# Designing a minibinder against a glyoxalase-family protein

Our target is the glyoxalase/bleomycin resistance protein/dioxygenase from the Terrabacteria group.

Target sequence: MTDSPAPGLHLQPMVHVQQMEPAVAFYEALGATVLHGSRDGDFVMLRIGDSQLGLLAHPPNPEQNEGTVELNFDTADDLAAVQTRLAAAGVTIVAPANDTGFGQQLQVATPDGLLVKINRLEPDRYR

Starting minibinder: ESMVERFKRYPGIGFLMSYDLEELAELAEEMSEGEAEEFFRRAIRHMSDRQLERFAEQLPPENREALERLRRQ

The two are predicted to dock like this:
Amino acid sequence: MTDSPAPGLHLQPMVHVQQMEPAVAFYEALGATVLHGSRDGDFVMLRIGDSQLGLLAHPPNPEQNEGTVELNFDTADDLAAVQTRLAAAGVTIVAPANDTGFGQQLQVATPDGLLVKINRLEPDRYR
Amino acid sequence: ESMVERFKRYPGIGFLMSYDLEELAELAEEMSEGEAEEFFRRAIRHMSDRQLERFAEQLPPENREALERLRRQ
């Protein structure tokens, strides 16, 4: 069930957890299903409803401004185009669209200073 | 805690997702040769060829050669 996302941004929060297996079981009780990753691994992507939720079994890094819950969005859109549109709308660009190990990421901030990450994941790895 | 220490404590795929390629390249420079080899093997296992080519571009010659050698194994 790994289709390309529809155009636009789609919610994909990332949550840092202490132990993966109990965390996965919790979200499965809420109705989530595992899309990617191993229940005993350090990264699991879940689907719940029409959205995705990622789990990371390591603490957030405060030097990277990571909180326990990180608001992320997934997109198939070109991130350079997304960045240009958001900057024109007055959105703070924290980190310009750049390559990551699993695709590309753009980082922005809300007016309250919350870090928001917008991901374009490599289609053959996470689709 | 340094990035190297975090990498050693949390060696899985999720750690790689938290950093851009420039940061991963800097991490590799702070590692011993054996640590960097394990890091590169993990990157090869999890990253697409496209992203590995982009990663190699961020590495200085010694680390780039090491990554490329491991990719051909």

Every structure and binding change here comes from a computational model, and none is measured.

## The loops around target Asn61 and Asp99

We begin with Tyr19Met, in a binder loop, and our computational screen predicts essentially unchanged binding. The tyrosine hydrogen-bonds to the target's Asn61 and rests against its Gln64. Methionine gives up those contacts and only grazes the target's Thr100 and Gly101. So the tyrosine's contacts appear dispensable in this setting, but replacing it gains nothing. The starting design remains the parent sequence, the best design so far, from which each candidate is made.

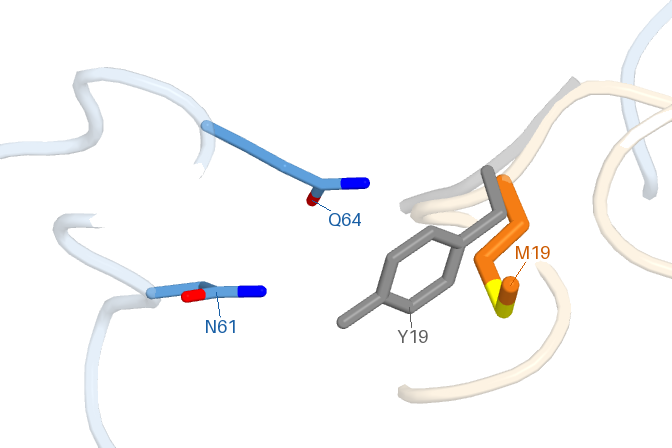
Tyr19Met beside target Asn61 and Gln64, with the old side chain in gray, the new one in orange and target residues in blue. Dashes in these pictures mark polar contacts in a single prediction; the text follows the consensus of the predictions, so the two can differ.

Next we compare Arg6Lys plus Tyr10Asp with the parent sequence, and the computed effect on binding is negative. Arg6, in the binder's first helix, hydrogen-bonds to the backbone of target Pro59, while the binder's loop residue Tyr10 lies against target His58 and Pro59. The candidate cannot be placed reliably on the target. Shortening the arginine or removing the ring could each loosen the hold on this loop.

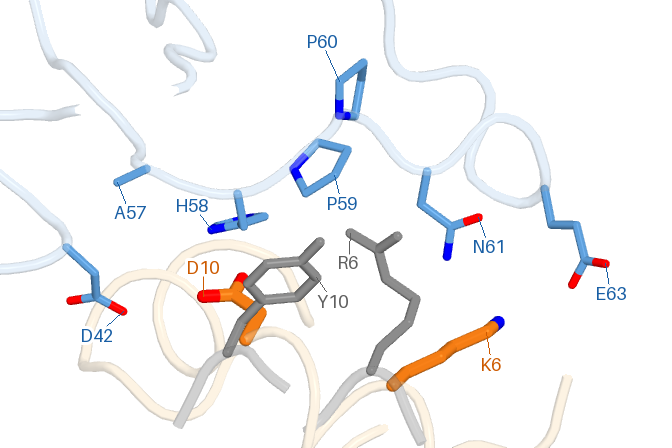
Arg6Lys and Tyr10Asp overlaid on the parent pose, near target His58, Pro59 and Asn61.

The short version for Leu21Gln with Arg45Trp: much worse predicted binding. Leu21, in the binder's third helix, makes a backbone-to-backbone hydrogen bond with target Asp99 and nestles against Asp99 and Thr100. Arg45, in its fourth helix, bonds through its backbone to target Arg125. No dependable pose emerges, so we cannot tell whether the polar glutamine or the bulky tryptophan is responsible.

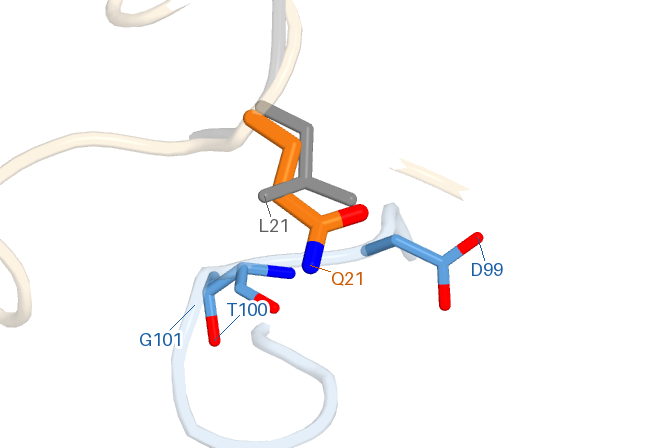
Leu21Gln overlaid on the parent pose, near target Asp99, Thr100 and Gly101.

With Gln51Asn alone, the binder is predicted to associate less readily than the parent sequence. From the binder's fifth helix, Gln51 reaches out to hydrogen-bond with the backbone of target Thr100 and Gly103. Asparagine offers the same amide on a side chain one carbon shorter. Its placement is uncertain, but the natural inference is that reach matters here.

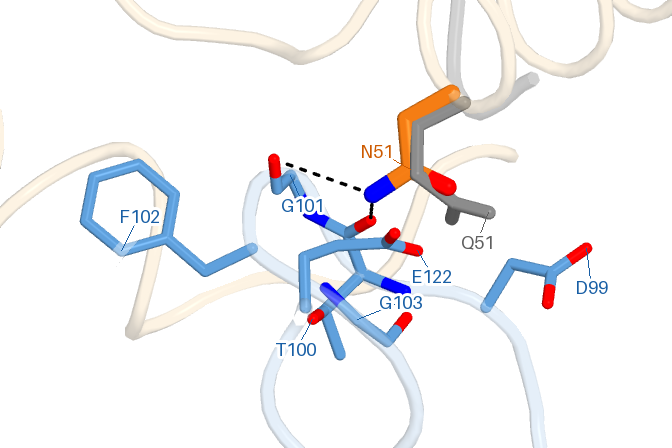
Gln51Asn with target Thr100, Gly101, Gly103 and Glu122.

## The surface around target Phe43 and Phe102

In our screen, Ile13Tyr with Met47Asn is predicted to weaken binding sharply. Ile13, in the binder's second helix, touches target Phe102, and the binder's loop residue Met47 lies over target Gly101. The model finds no convincing arrangement for this candidate. Tyrosine may crowd the aromatic patch, or the short, polar asparagine may cover the glycine poorly.

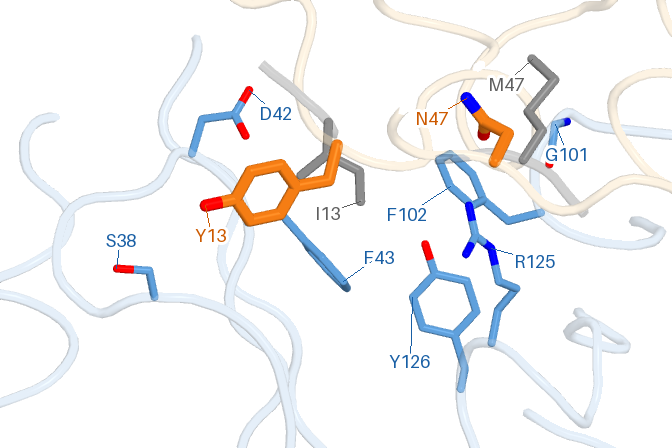
Ile13Tyr and Met47Asn overlaid on the parent pose, near target Phe43, Gly101 and Phe102.

At the same positions, Ile13Glu with Met47Phe computes as positive for binding. Binder Glu13 keeps the backbone hydrogen bond to target Asp42 and leaves target Phe102, instead touching the target's Phe43 and hydrogen-bonding to its His36. Binder Phe47 still covers target Gly101. A flat ring plausibly suits the exposed backbone of a glycine, though we cannot divide the credit. Both substitutions enter the parent sequence.

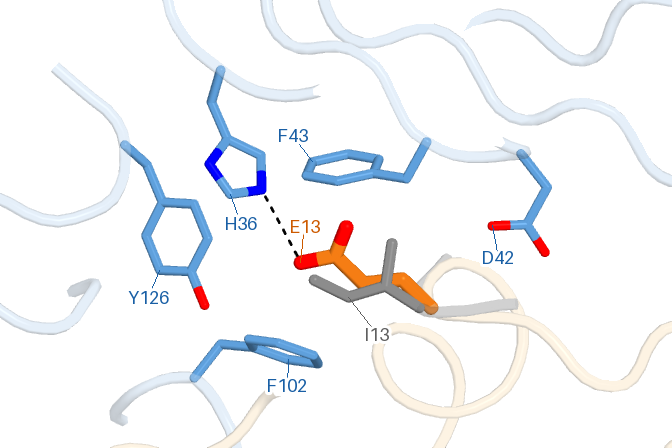
Ile13Glu among target His36, Asp42, Phe43 and Phe102.

For Glu13Ile with Asp20Asn, the short version is better predicted binding. The restored isoleucine gives up target His36 and sits against target Phe43 and Phe102, a natural home for a hydrophobic side chain. In the binder's loop, Asn20 stays against target Asn98 but loses the aspartate's hydrogen bond. Nearby, binder Ser18 gains a hydrogen bond to target Glu66.

Both substitutions remove a negative charge, which may help against a site rich in acidic residues, although neither is tested alone. We carry both forward, so the parent sequence now differs from the start by Asn20 and Phe47.

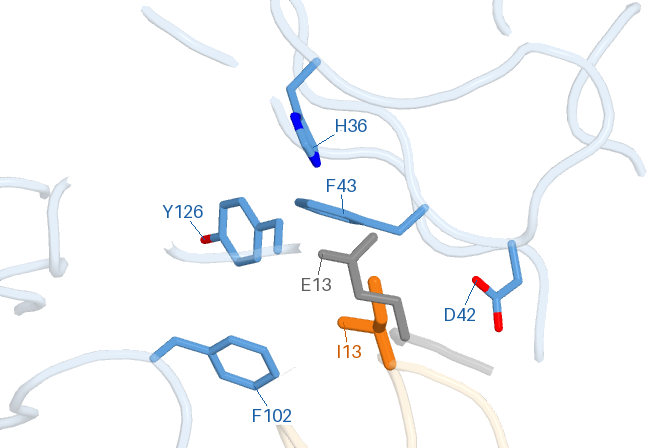
Glu13Ile among target His36, Phe43, Phe102 and Tyr126.

## Around target Gln64 and Asp99

The Tyr19Glu candidate is expected to associate far less readily than this parent sequence. The tyrosine's contacts with target Asn61 and Gln64 disappear, and the new carboxylate lands near target Glu66, which also loses its hydrogen bond from binder Ser18. Remember that methionine is tolerated here in the starting design. That points toward charge repulsion as a cost beyond simply losing the ring.

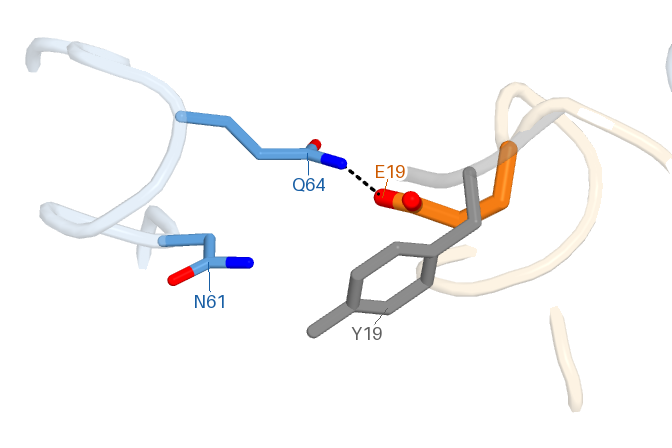
Tyr19Glu beside target Asn61 and Gln64.

Our screen predicts that Leu21Ile with Arg54Met greatly weakens binding. Both positions face target Asp99: binder Leu21 pairs with its backbone, and Arg54, on the binder's fifth helix, forms a salt bridge with its side chain. We have no trustworthy pose for the candidate. Methionine cannot supply the charge, and isoleucine's branch near the backbone might disturb the pairing, so either could contribute.

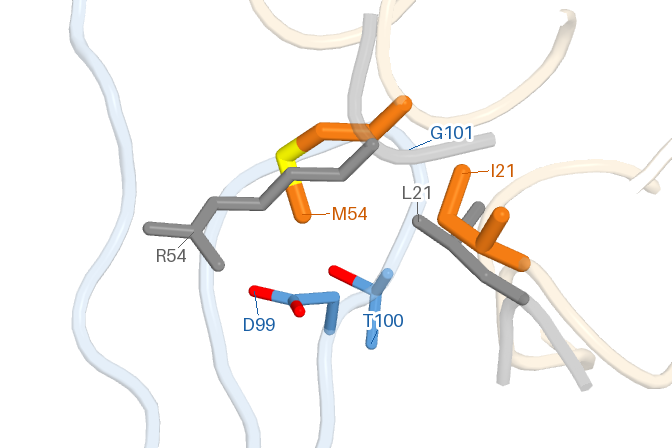
Leu21Ile and Arg54Met with target Asp99, Thr100 and Gly101.

## Target Asp42 and the surrounding loops

Set Ile13Ala with His46Arg against the parent sequence, and the computed outcome is negative. Alanine keeps the backbone bond to target Asp42 but no longer reaches target Phe43 or Phe102. In the binder's fourth helix, His46 only skims the target, whereas arginine forms a salt bridge with that same Asp42 and touches Phe102. An attractive new contact does not guarantee a gain, perhaps because the lost hydrophobic packing matters more.

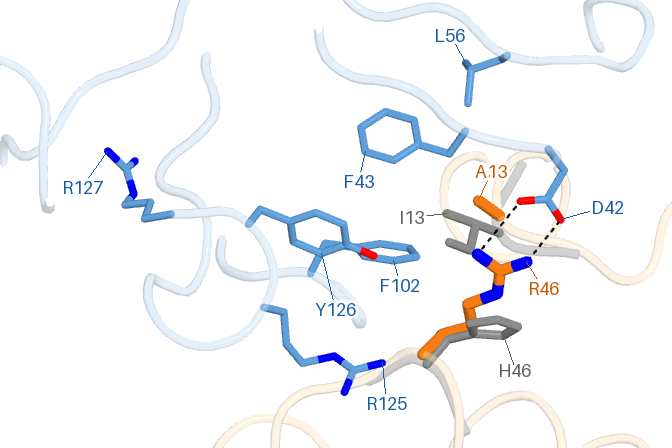
Ile13Ala and His46Arg with target Asp42, Phe43, Phe102 and Tyr126.

Tyr19His, in short, is predicted to weaken binding. Histidine loses the hydrogen bond to target Asn61 and merely brushes target Gln64 and Thr100. Hydrogen bonds gained elsewhere evidently do not compensate. Taken with methionine and glutamate, this suggests that the position prefers a large, uncharged, fairly hydrophobic side chain, with the caveat that the methionine result comes from a different parent sequence.

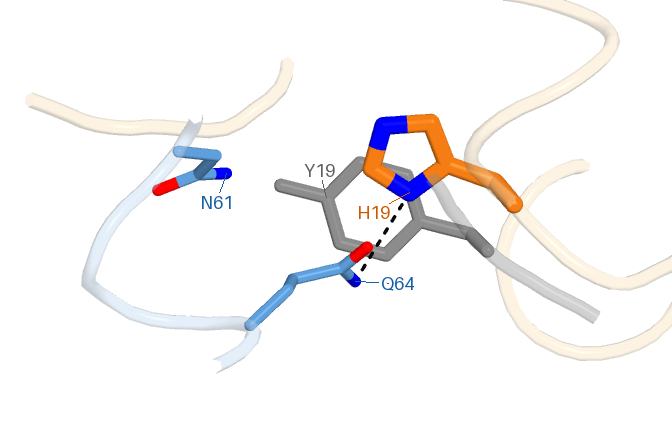
Tyr19His beside target Asn61 and Gln64.

A candidate carrying Asn20Ile and Phe47Leu is modelled as associating much less readily. In the parent sequence, Asn20 leans on target Asn98, while Phe47 covers target Gly101 and Phe102 and bonds through its backbone to target Arg127. The new pose is too uncertain to read. Isoleucine may suit its polar neighbor poorly, or leucine may be an inadequate replacement for the broad ring.

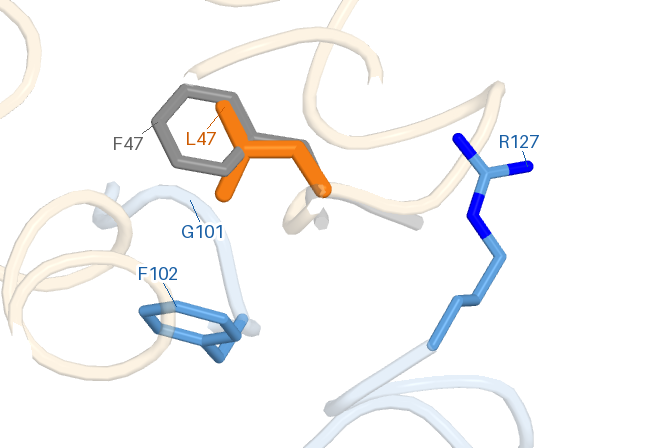
Phe47Leu overlaid on the parent pose, near target Gly101, Phe102 and Arg127.

In our screen, Leu16Thr, in the binder's second helix, is predicted to weaken binding substantially. Leucine rests on target Phe102. Threonine instead meets the target's Asp42, Leu56 and His58, hydrogen-bonding to the histidine, and the whole binder shifts. Binder Ile13 leaves target Phe43, and binder Arg6 trades target Pro59 and Asn61 for Pro62 and Glu63. We can infer that leucine's hydrophobic contact helps hold the binder in register.

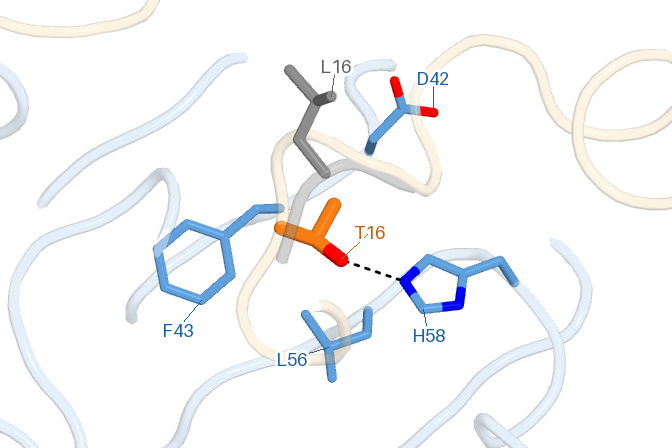
Leu16Thr with the parent binder overlaid on the new pose, near target Asp42, Leu56 and His58.

## From target Asp99 across Phe102 to the C-terminal tail

Against the parent sequence, Arg54Val computes as strongly negative for binding. Valine still touches target Asp99, but the salt bridge is gone. Because this substitution stands alone, it says more than the earlier pair containing methionine: contact with the aspartate seems insufficient without a long, positively charged side chain.

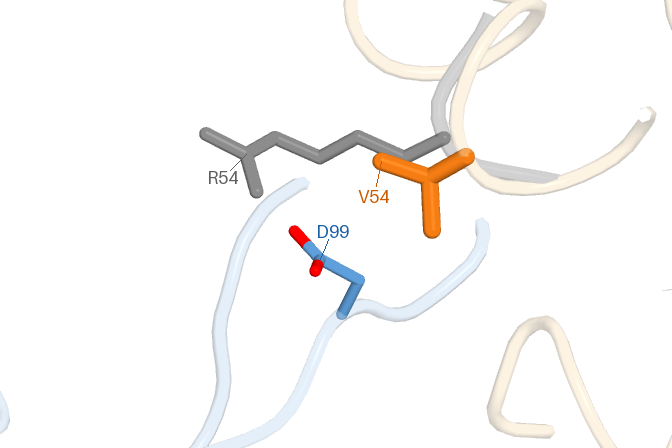
Arg54Val beside target Asp99.

The short version for Arg6Glu with Ile13Met: far worse expected binding. Glutamate hydrogen-bonds to target Asn61 but loses the arginine's bond to the backbone of target Pro59. Methionine keeps the isoleucine's contacts and adds target Tyr126. Suspicion therefore falls on the charge reversal, facing a target loop that carries Glu63 and Glu66, although this pair cannot clear the methionine.

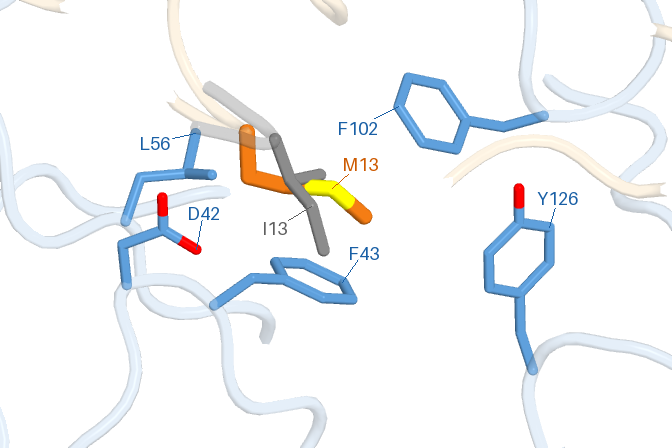
Ile13Met among target Asp42, Phe43, Phe102 and Tyr126.

With Arg54Lys, the binder is predicted to associate more readily than the parent sequence. Lysine preserves both the contact and the salt bridge with target Asp99. Along the same helix, binder Gln51 now rests against target Thr100, and binder Asp49 gains a backbone hydrogen bond to target Asp124. Perhaps the slimmer side chain lets the helix settle while retaining the charge that valine and methionine lack. Lys54 joins the parent sequence.

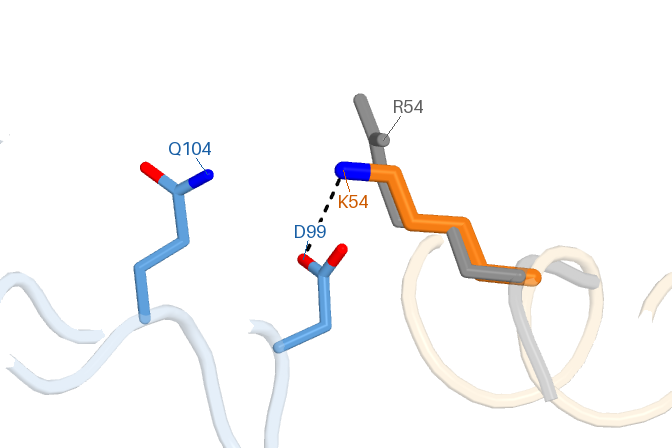
Arg54Lys with target Asp99 and Gln104.

Our screen predicts that Leu16Tyr with Ser48Asn weakens binding. Tyrosine still touches target Phe102, as leucine does. The binder's loop residue Ser48 pairs backbone to backbone with target Gly101 and fits against target Glu122 and Asp124; asparagine exchanges all this for a hydrogen bond to Asp124. Binder Asp49 also loses its backbone bond to that residue. A disturbed loop could explain the result, but so could the tyrosine's extra bulk, and we keep neither substitution.

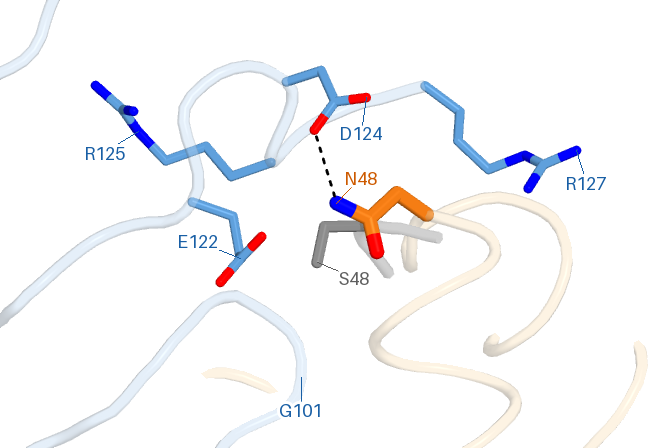
Ser48Asn with target Gly101, Glu122 and Asp124.

## The whole interface

The best design overall is the Arg54Lys candidate, which also carries Asp20Asn and Met47Phe. It is predicted to bind far better than the starting design.

Final sequence: ESMVERFKRYPGIGFLMSYNLEELAELAEEMSEGEAEEFFRRAIRHFSDRQLEKFAEQLPPENREALERLRRQ

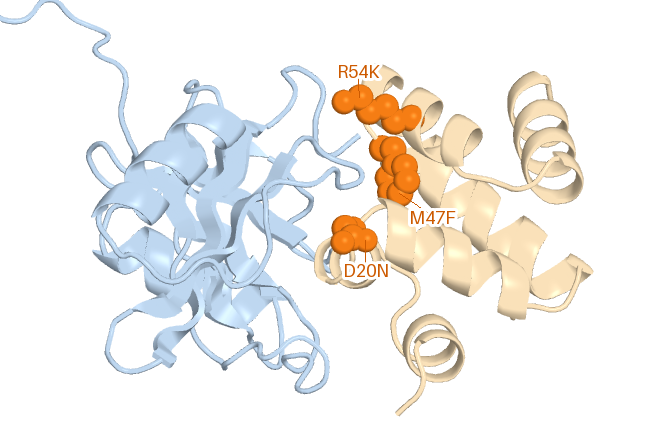
The final complex, with the target in pale blue, the binder in pale orange and the Asp20Asn, Met47Phe and Arg54Lys side chains as orange spheres.

So what does this target want? The predictions favor hydrophobic cover for its Phe43, Phe102 and Tyr126, supplied by binder Ile13, Leu16 and Met17, with binder Phe47 lying over target Gly101. Along the target loop from Asp99 to Gly103, they favor glutamine's reach at binder position 51 and a positive charge at 54, preferably lysine. Binder Leu21 and Ser48 pair with that loop's backbone, and binder Arg50 forms a salt bridge with target Glu122.

Toward the target loop from His58 to Glu66, the favored binder keeps Arg6, Tyr10 and a large, uncharged residue at 19, followed by a neutral Asn20 facing target Asn98. The evidence is firmest at binder positions 16, 19, 51 and 54, where substitutions are tested alone.

The predictions argue against a small polar residue at binder position 16, an acid or histidine at 19, a shorter amide at 51 and an uncharged residue at 54. Above all, they favor keeping the hydrophobic cover and the salt bridge to target Asp99 intact, even when a substitution offers a new hydrogen bond in exchange.